Student: The target is an Hda lid domain-containing protein from Ahrensia: MVEANQLLLDLGGAPSLTRDDLVVSAANLNAASLIDNWPHWPSPWAILIGSKGYGKSHLAEIWYEAAMPHRIQPSKISDDDLGEAQNGRPILIDGLFEGKFDEARMFHLMNAVRNARQTMLITTETAPSLWHLETADLRSRFKAATTVEIGAPDDALLRAVIAKLFADRQISVGPDIVEYLATRIDRSLDSVNRVVDRLDNEALVSKARITKPFIARVLETIECER

The starting minibinder is: MSEEELIRRKAYEVAEEAADRAIEEVRRSGRKPTMYRLQVRFVKLMQEAIEELKKSEFGRKVVRYYEENPVFQLAVFMEVLRRR

Computed backbone of the complex, before any changes:
Amino acid sequence: MVEANQLLLDLGGAPSLTRDDLVVSAANLNAASLIDNWPHWPSPWAILIGSKGYGKSHLAEIWYEAAMPHRIQPSKISDDDLGEAQNGRPILIDGLFEGKFDEARMFHLMNAVRNARQTMLITTETAPSLWHLETADLRSRFKAATTVEIGAPDDALLRAVIAKLFADRQISVGPDIVEYLATRIDRSLDSVNRVVDRLDNEALVSKARITKPFIARVLETIECER
Amino acid sequence: MSEEELIRRKAYEVAEEAADRAIEEVRRSGRKPTMYRLQVRFVKLMQEAIEELKKSEFGRKVVRYYEENPVFQLAVFMEVLRRR
């Protein structure tokens, strides 16, 4: 407790980050560097691999703002989707799952992106190299893609910041609450600040304790407002 | 000066240099110096510096200091940004 407060005092007075700033750490550096280097990728296709809550969608959003891609639902790759790729639009697939897409259409999509000299970003929870694919040609395309794994979040940093923000408000929370938050919010200082502010205000208004069910309801409300 | 103070001083100096270099490299690139881009360069330079620190016994103590003080690098980075 004393040591954690001392660490957070060293961070006190830091300049404000923008609302959507991601916290970059060793755990996400390779993925963040890949996104930052766009459009200069080693391959037309990039695959970000990371467990749920590891920041895949935040990185995809950063890329979306830079590349303005056409977003595709992989379970329903349409002729219009293929047309967008053929016309040279960058492609985003946020959330590709083994067995949940048409392999032939995916193969044609990836080829269309390459033939248009454009780029494609795919996010997954598991490595496509581990998937049982029926199509050898598609397996070859996934193998040729630039694959970057997002490691576990830098939990110590996020936990320290969350604990500091609650302590600043004179709110006592246990380590299980800090852990619950750290695994469910975006890895940006702005997002952490916003969530803690919202929890504080909602708990004050409703005279409620900050519990996991309470946090879950507040997070769901925040997600609906985005 | 105690060894703990020497370790903290070295930790500060390494992070300060990486932050200064990150700012200069982003400016030299001609790209917009967003907080995202500055952080990417800073963390990359810190990763390189940490690998160099690991080559000596004293440097490994500095690396342990970073592990025990996870917000320290970010705090130094923000301080350098503020003064520039």

How does it sit?

Tutor: All structures and outcomes here are computed predictions, with no binding measured. The binder's second helix lays Y36, V40 and V43 across a hydrophobic patch including target V24, L29 and A32. Binder Q39 hydrogen-bonds to the backbone of target L22 and V24, while binder R31 and R37 form salt bridges with target D36.

Student: What does A75I do to binding?

Tutor: Predicted binding is about unchanged, so we keep the starting design. The pose shifts, but neither side chain at this fourth-helix position steadily touches the target.

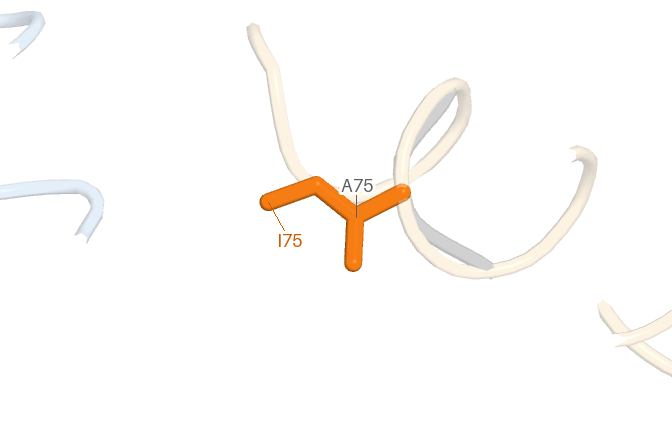
A75I, with the old binder overlaid on the new pose; close-ups show old side chains gray, new ones orange and nearby target residues, absent here, blue. Throughout, dashed lines are the polar contacts of just the one model drawn; some don't hold up in repeat predictions, and the text doesn't count them.

Student: Does V40A/P70N push affinity up or down?

Tutor: Far down, in the prediction, with no reliable pose. Binder V40 rested on target V24, A32 and S33, and loop residue P70 on target A156. Alanine may leave a cavity and asparagine may loosen the loop, but their effects cannot be separated.

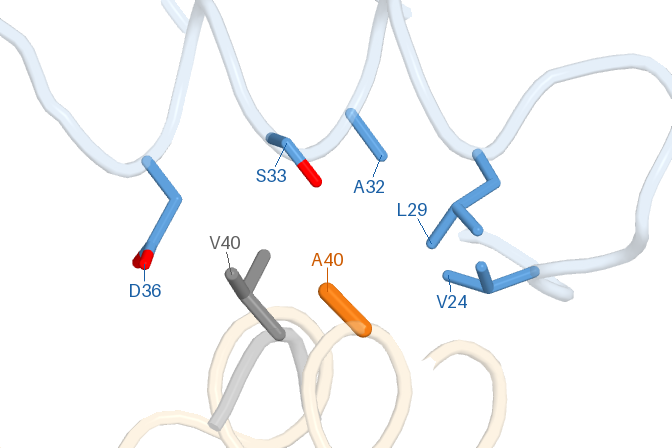
V40A beside target V24, L29, A32, S33 and D36.

Student: Does F72L leave binding intact?

Tutor: Yes, and predicted binding improves, making this the current lead. The loop phenylalanine had no steady contact; leucine grazes target A4, and binder P70 gains target D155. The smaller side chain may let the loop settle better.

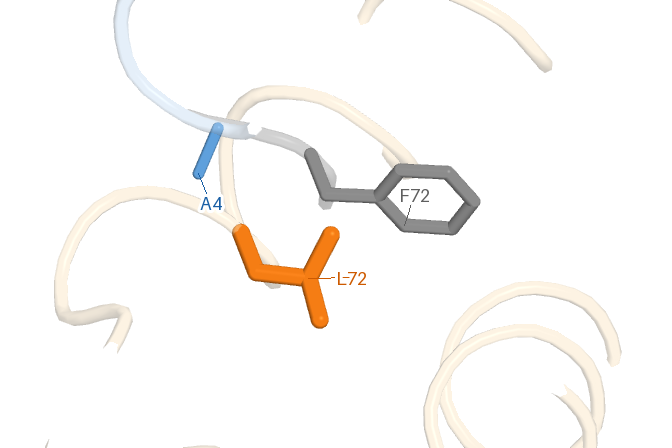
F72L beside target A4.

Student: Is Q73P/L74P a gain-of-binding mutant?

Tutor: Yes, a gain is predicted, and both mutations carry forward. At the start of the fourth helix, Q73 made no steady contact and L74 grazed target V23 and A160. P73 now brushes target V23 and V24, and P74 target L17. The binder shifts, trading contacts with target L29, D155 and R159 for packing of its I23 and P33 on target L7, and its M35 on target L11. Rigid prolines may favor this placement.

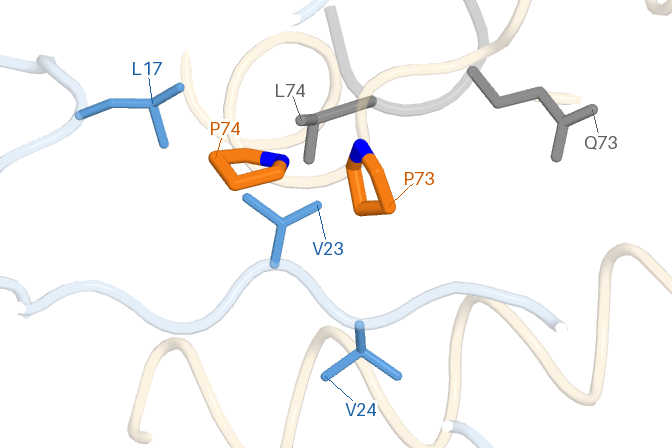
Q73P/L74P near target L17, V23 and V24, with the old binder overlaid on the new pose.

Student: Summarise the binding consequence of P74E/L81S.

Tutor: Greatly reduced predicted binding. Fourth-helix L81 covered target L7 and L8, which serine does not, and E74 brushes the like-charged target D21. The pose shifts, losing the recently gained L7 and L11 packing. Lost hydrophobic cover and charge repulsion are both plausible causes.

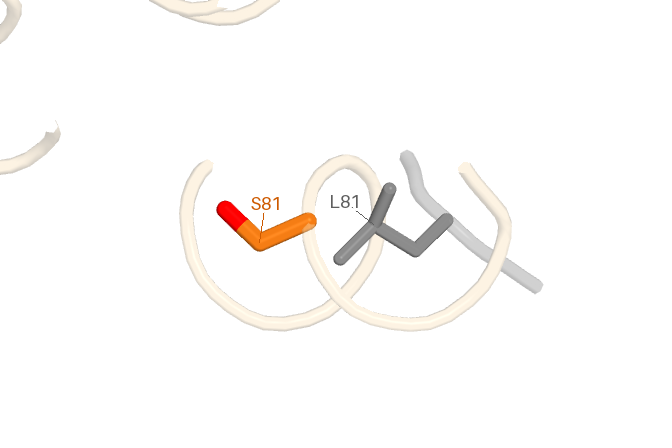
L81S, with the old binder overlaid on the new pose.

Student: What follows from R31N/V40L?

Tutor: Predicted binding becomes much weaker. Binder loop residue R31 made a salt bridge and backbone hydrogen bond with target D36; the short, neutral asparagine makes neither. L40 keeps target A32 but exchanges S33 for D36, perhaps fitting less well than valine. Either mutation could be responsible.

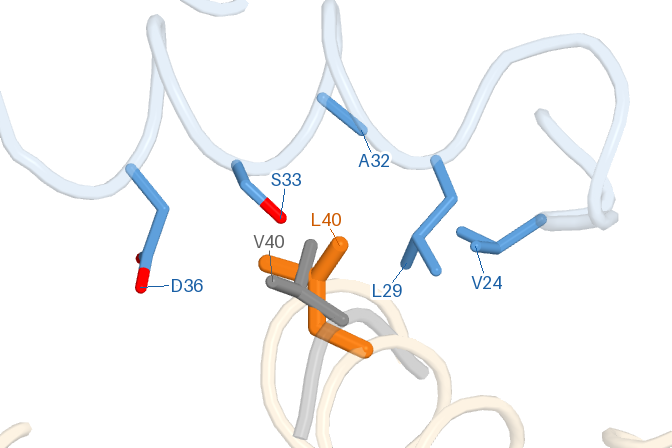
V40L beside target V24, L29, A32, S33 and D36.

Student: Which way does A75S move affinity?

Tutor: Neither way, the prediction suggests, so the current lead stays. Alanine had no steady contact, and serine merely grazes target K164.

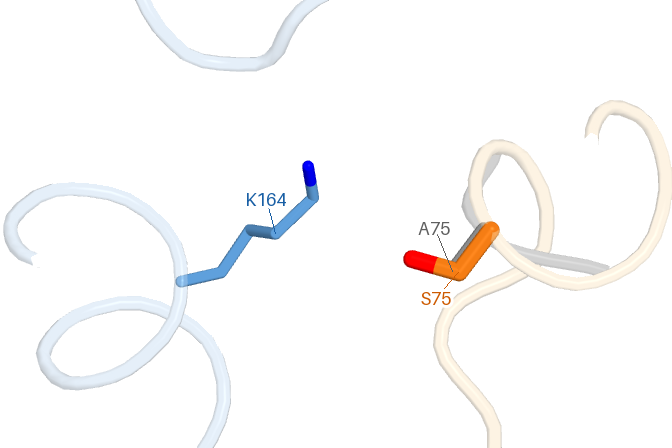
A75S beside target K164.

Student: Does binding survive R27A/Q47E?

Tutor: It is predicted to be badly impaired. First-helix R27 brushed target L7, which alanine does not, while second-helix position 47 grazes target A26 and L29 either way. The pose shifts, and binder I23, K44 and L72 lose target L7, S33 and K164, respectively. Both mutations make the binder more negative, which may suit this acidic target poorly.

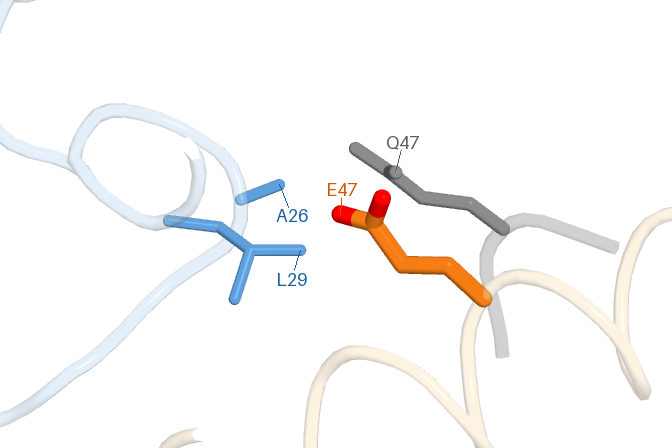
Q47E beside target A26 and L29.

Student: Should I23V/P70K count as a gain?

Tutor: No, a large loss is predicted. First-helix I23 lay against target L7, and P70 against target A156 and L157. Neither replacement holds a steady contact, and the pose shifts. Valine may be too short, and lysine too polar for its patch.

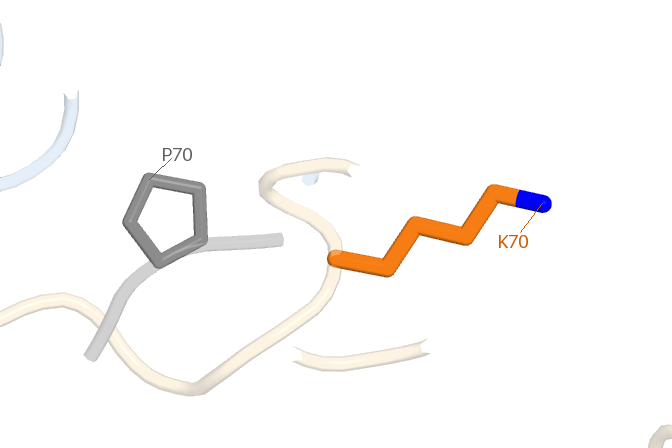
P70K, with the old binder overlaid on the new pose.

Student: How would you sum up Y36M/Q39W?

Tutor: Sharply reduced predicted binding, without a dependable pose. Binder Y36 touched target L22, V24, A32, D36 and I62 and hydrogen-bonded to the A32 backbone, a bond methionine cannot reproduce. Bulky tryptophan is also unlikely to preserve the bonds from binder Q39 to the target backbone.

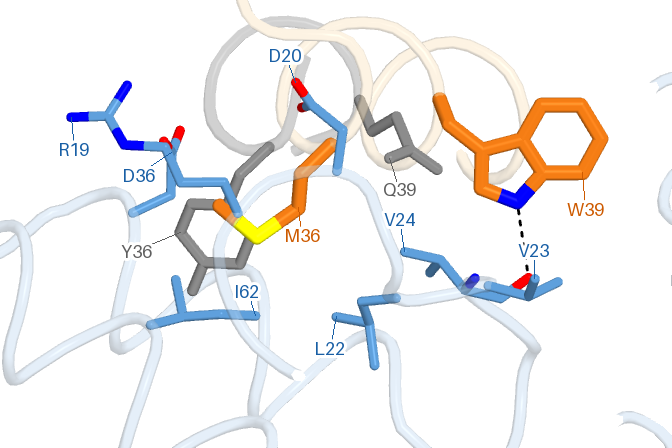
Y36M/Q39W among target R19, D20, L22, V23, V24, D36 and I62.

Student: What consequence does Y66F have?

Tutor: Predicted binding becomes far weaker. Neither residue at this third-helix position steadily contacts the target, yet the pose shifts and packing on target L7 and L11 is lost. The hydroxyl might support the binder's own fold; the contacts do not say.

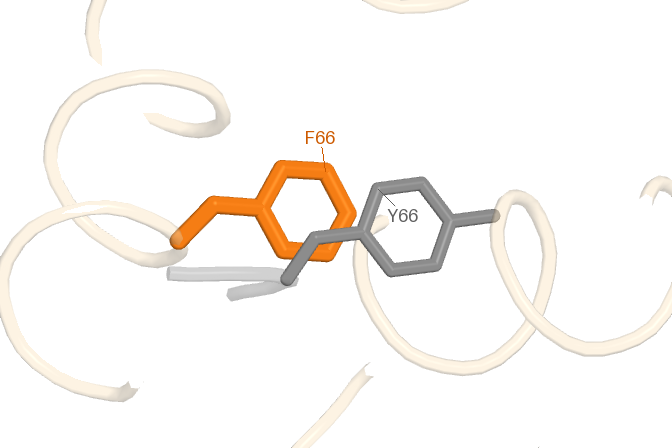
Y66F, with no target residue near enough to draw.

Student: Does Y36L/M78Q raise or lower affinity?

Tutor: It raises predicted affinity, and this mutant becomes the current lead. Binder L36 gives up tyrosine's hydrogen bond and fits against target A32, I35 and D36. Fourth-helix position 78 leaves target L8 and P15 to brush K164. Binder R37 gains a hydrogen bond to the target D36 backbone, and binder L72 reaches target L157. Leucine may allow a closer approach, though neither mutation can be credited alone.

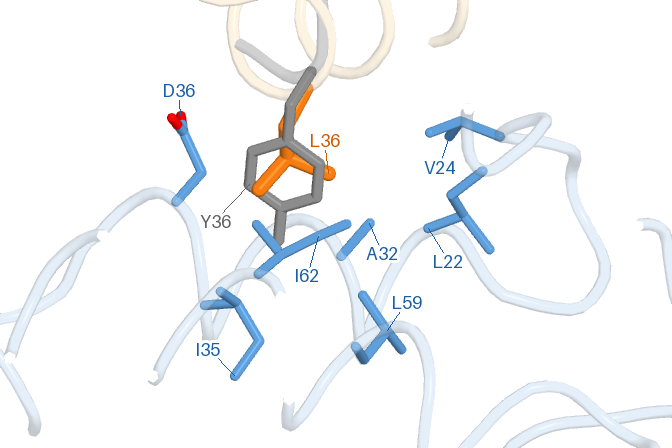
Y36L among target L22, V24, A32, I35, D36, L59 and I62.

Student: Is binding preserved with I50K?

Tutor: Yes, predicted binding is essentially untouched, and the current lead stands. This second-helix position has no steady target contact before or after, although binder L72 loses target L157.

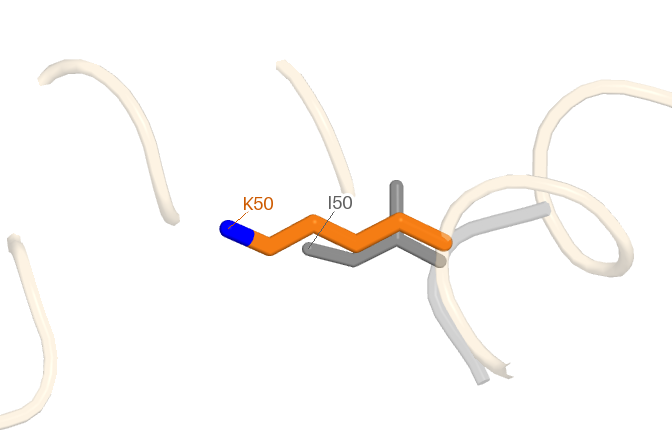
I50K, with no target residue near enough to draw.

Student: Does V62I/Y66F gain binding?

Tutor: No, it is predicted to lose binding. Both third-helix positions stay off the interface, but the pose shifts and packing on target L7 and L11 is lost. That echoes Y66F alone, suggesting an indirect role for the tyrosine.

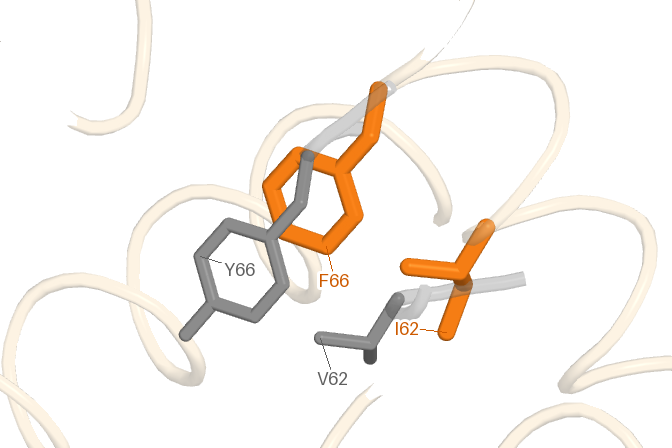
V62I/Y66F, with no target residue near enough to draw.

Student: Summarise K61R for me.

Tutor: Roughly unaltered predicted binding, so it is not kept. This third-helix swap preserves charge and makes no steady contact. Some packing on target L7 and L11 disappears as the pose shifts, so such losses are not always costly.

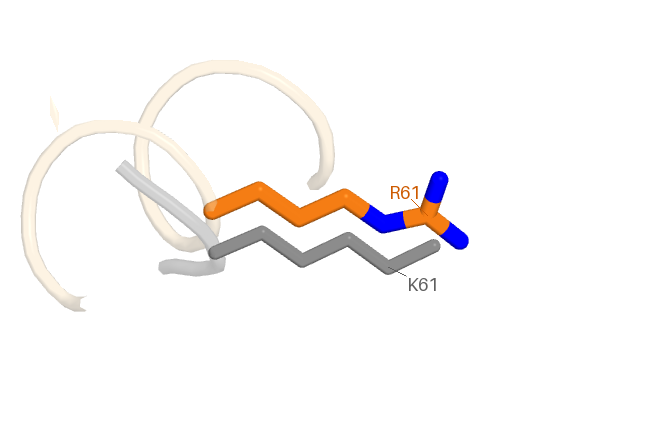
K61R, with no target residue near enough to draw.

Student: What happens to binding with L36R?

Tutor: It is predicted to weaken greatly. Arginine touches target L22 and forms a salt bridge with target D36, but abandons A32 and I35. The pose shifts, and binder R37 loses its bond to the target backbone. This largely hydrophobic site seems ill suited to a charge.

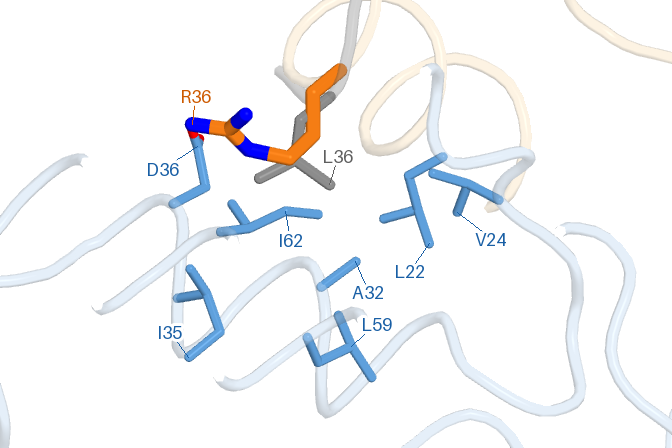
L36R among target L22, V24, A32, I35, D36, L59 and I62.

Student: Which design is best overall?

Tutor: The one carrying Y36L/F72L/Q73P/L74P/M78Q, predicted with a confident interface to bind far better than the start: MSEEELIRRKAYEVAEEAADRAIEEVRRSGRKPTMLRLQVRFVKLMQEAIEELKKSEFGRKVVRYYEENPVLPPAVFQEVLRRR

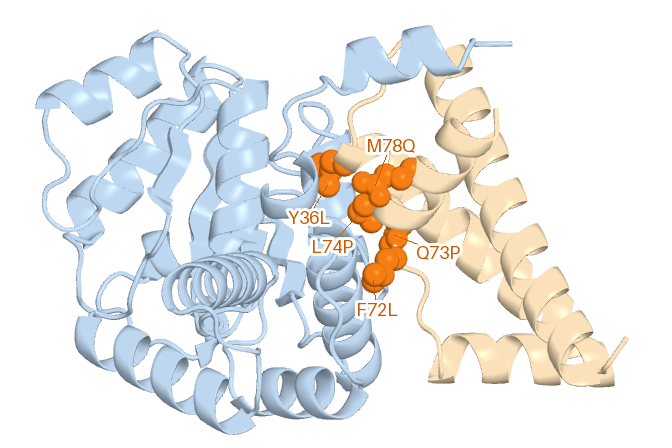
The final complex, with the target pale blue, the binder pale orange and mutated side chains as orange spheres.

Student: So what does this target want?

Tutor: The predictions favor medium-sized nonpolar side chains at binder positions 36, 40 and 43, covering target V24, L29, A32 and I35. Alongside them, binder Q39 bonds to the target backbone, and binder R31 and R37 engage target D36. Binder I23, P33, M35, L38 and L81 cover the target leucines L7, L8 and L11, while binder P70 and L72 meet the target helix from A156 to K164, with prolines at 73 and 74 just beyond.

The predictions disfavor arginine at binder position 36 and removing the hydroxyl of binder Y66. Less certainly, since these mutations came in pairs, they argue against resizing V40, replacing Q39 or P70, shortening I23 or L81, and making the binder more negative.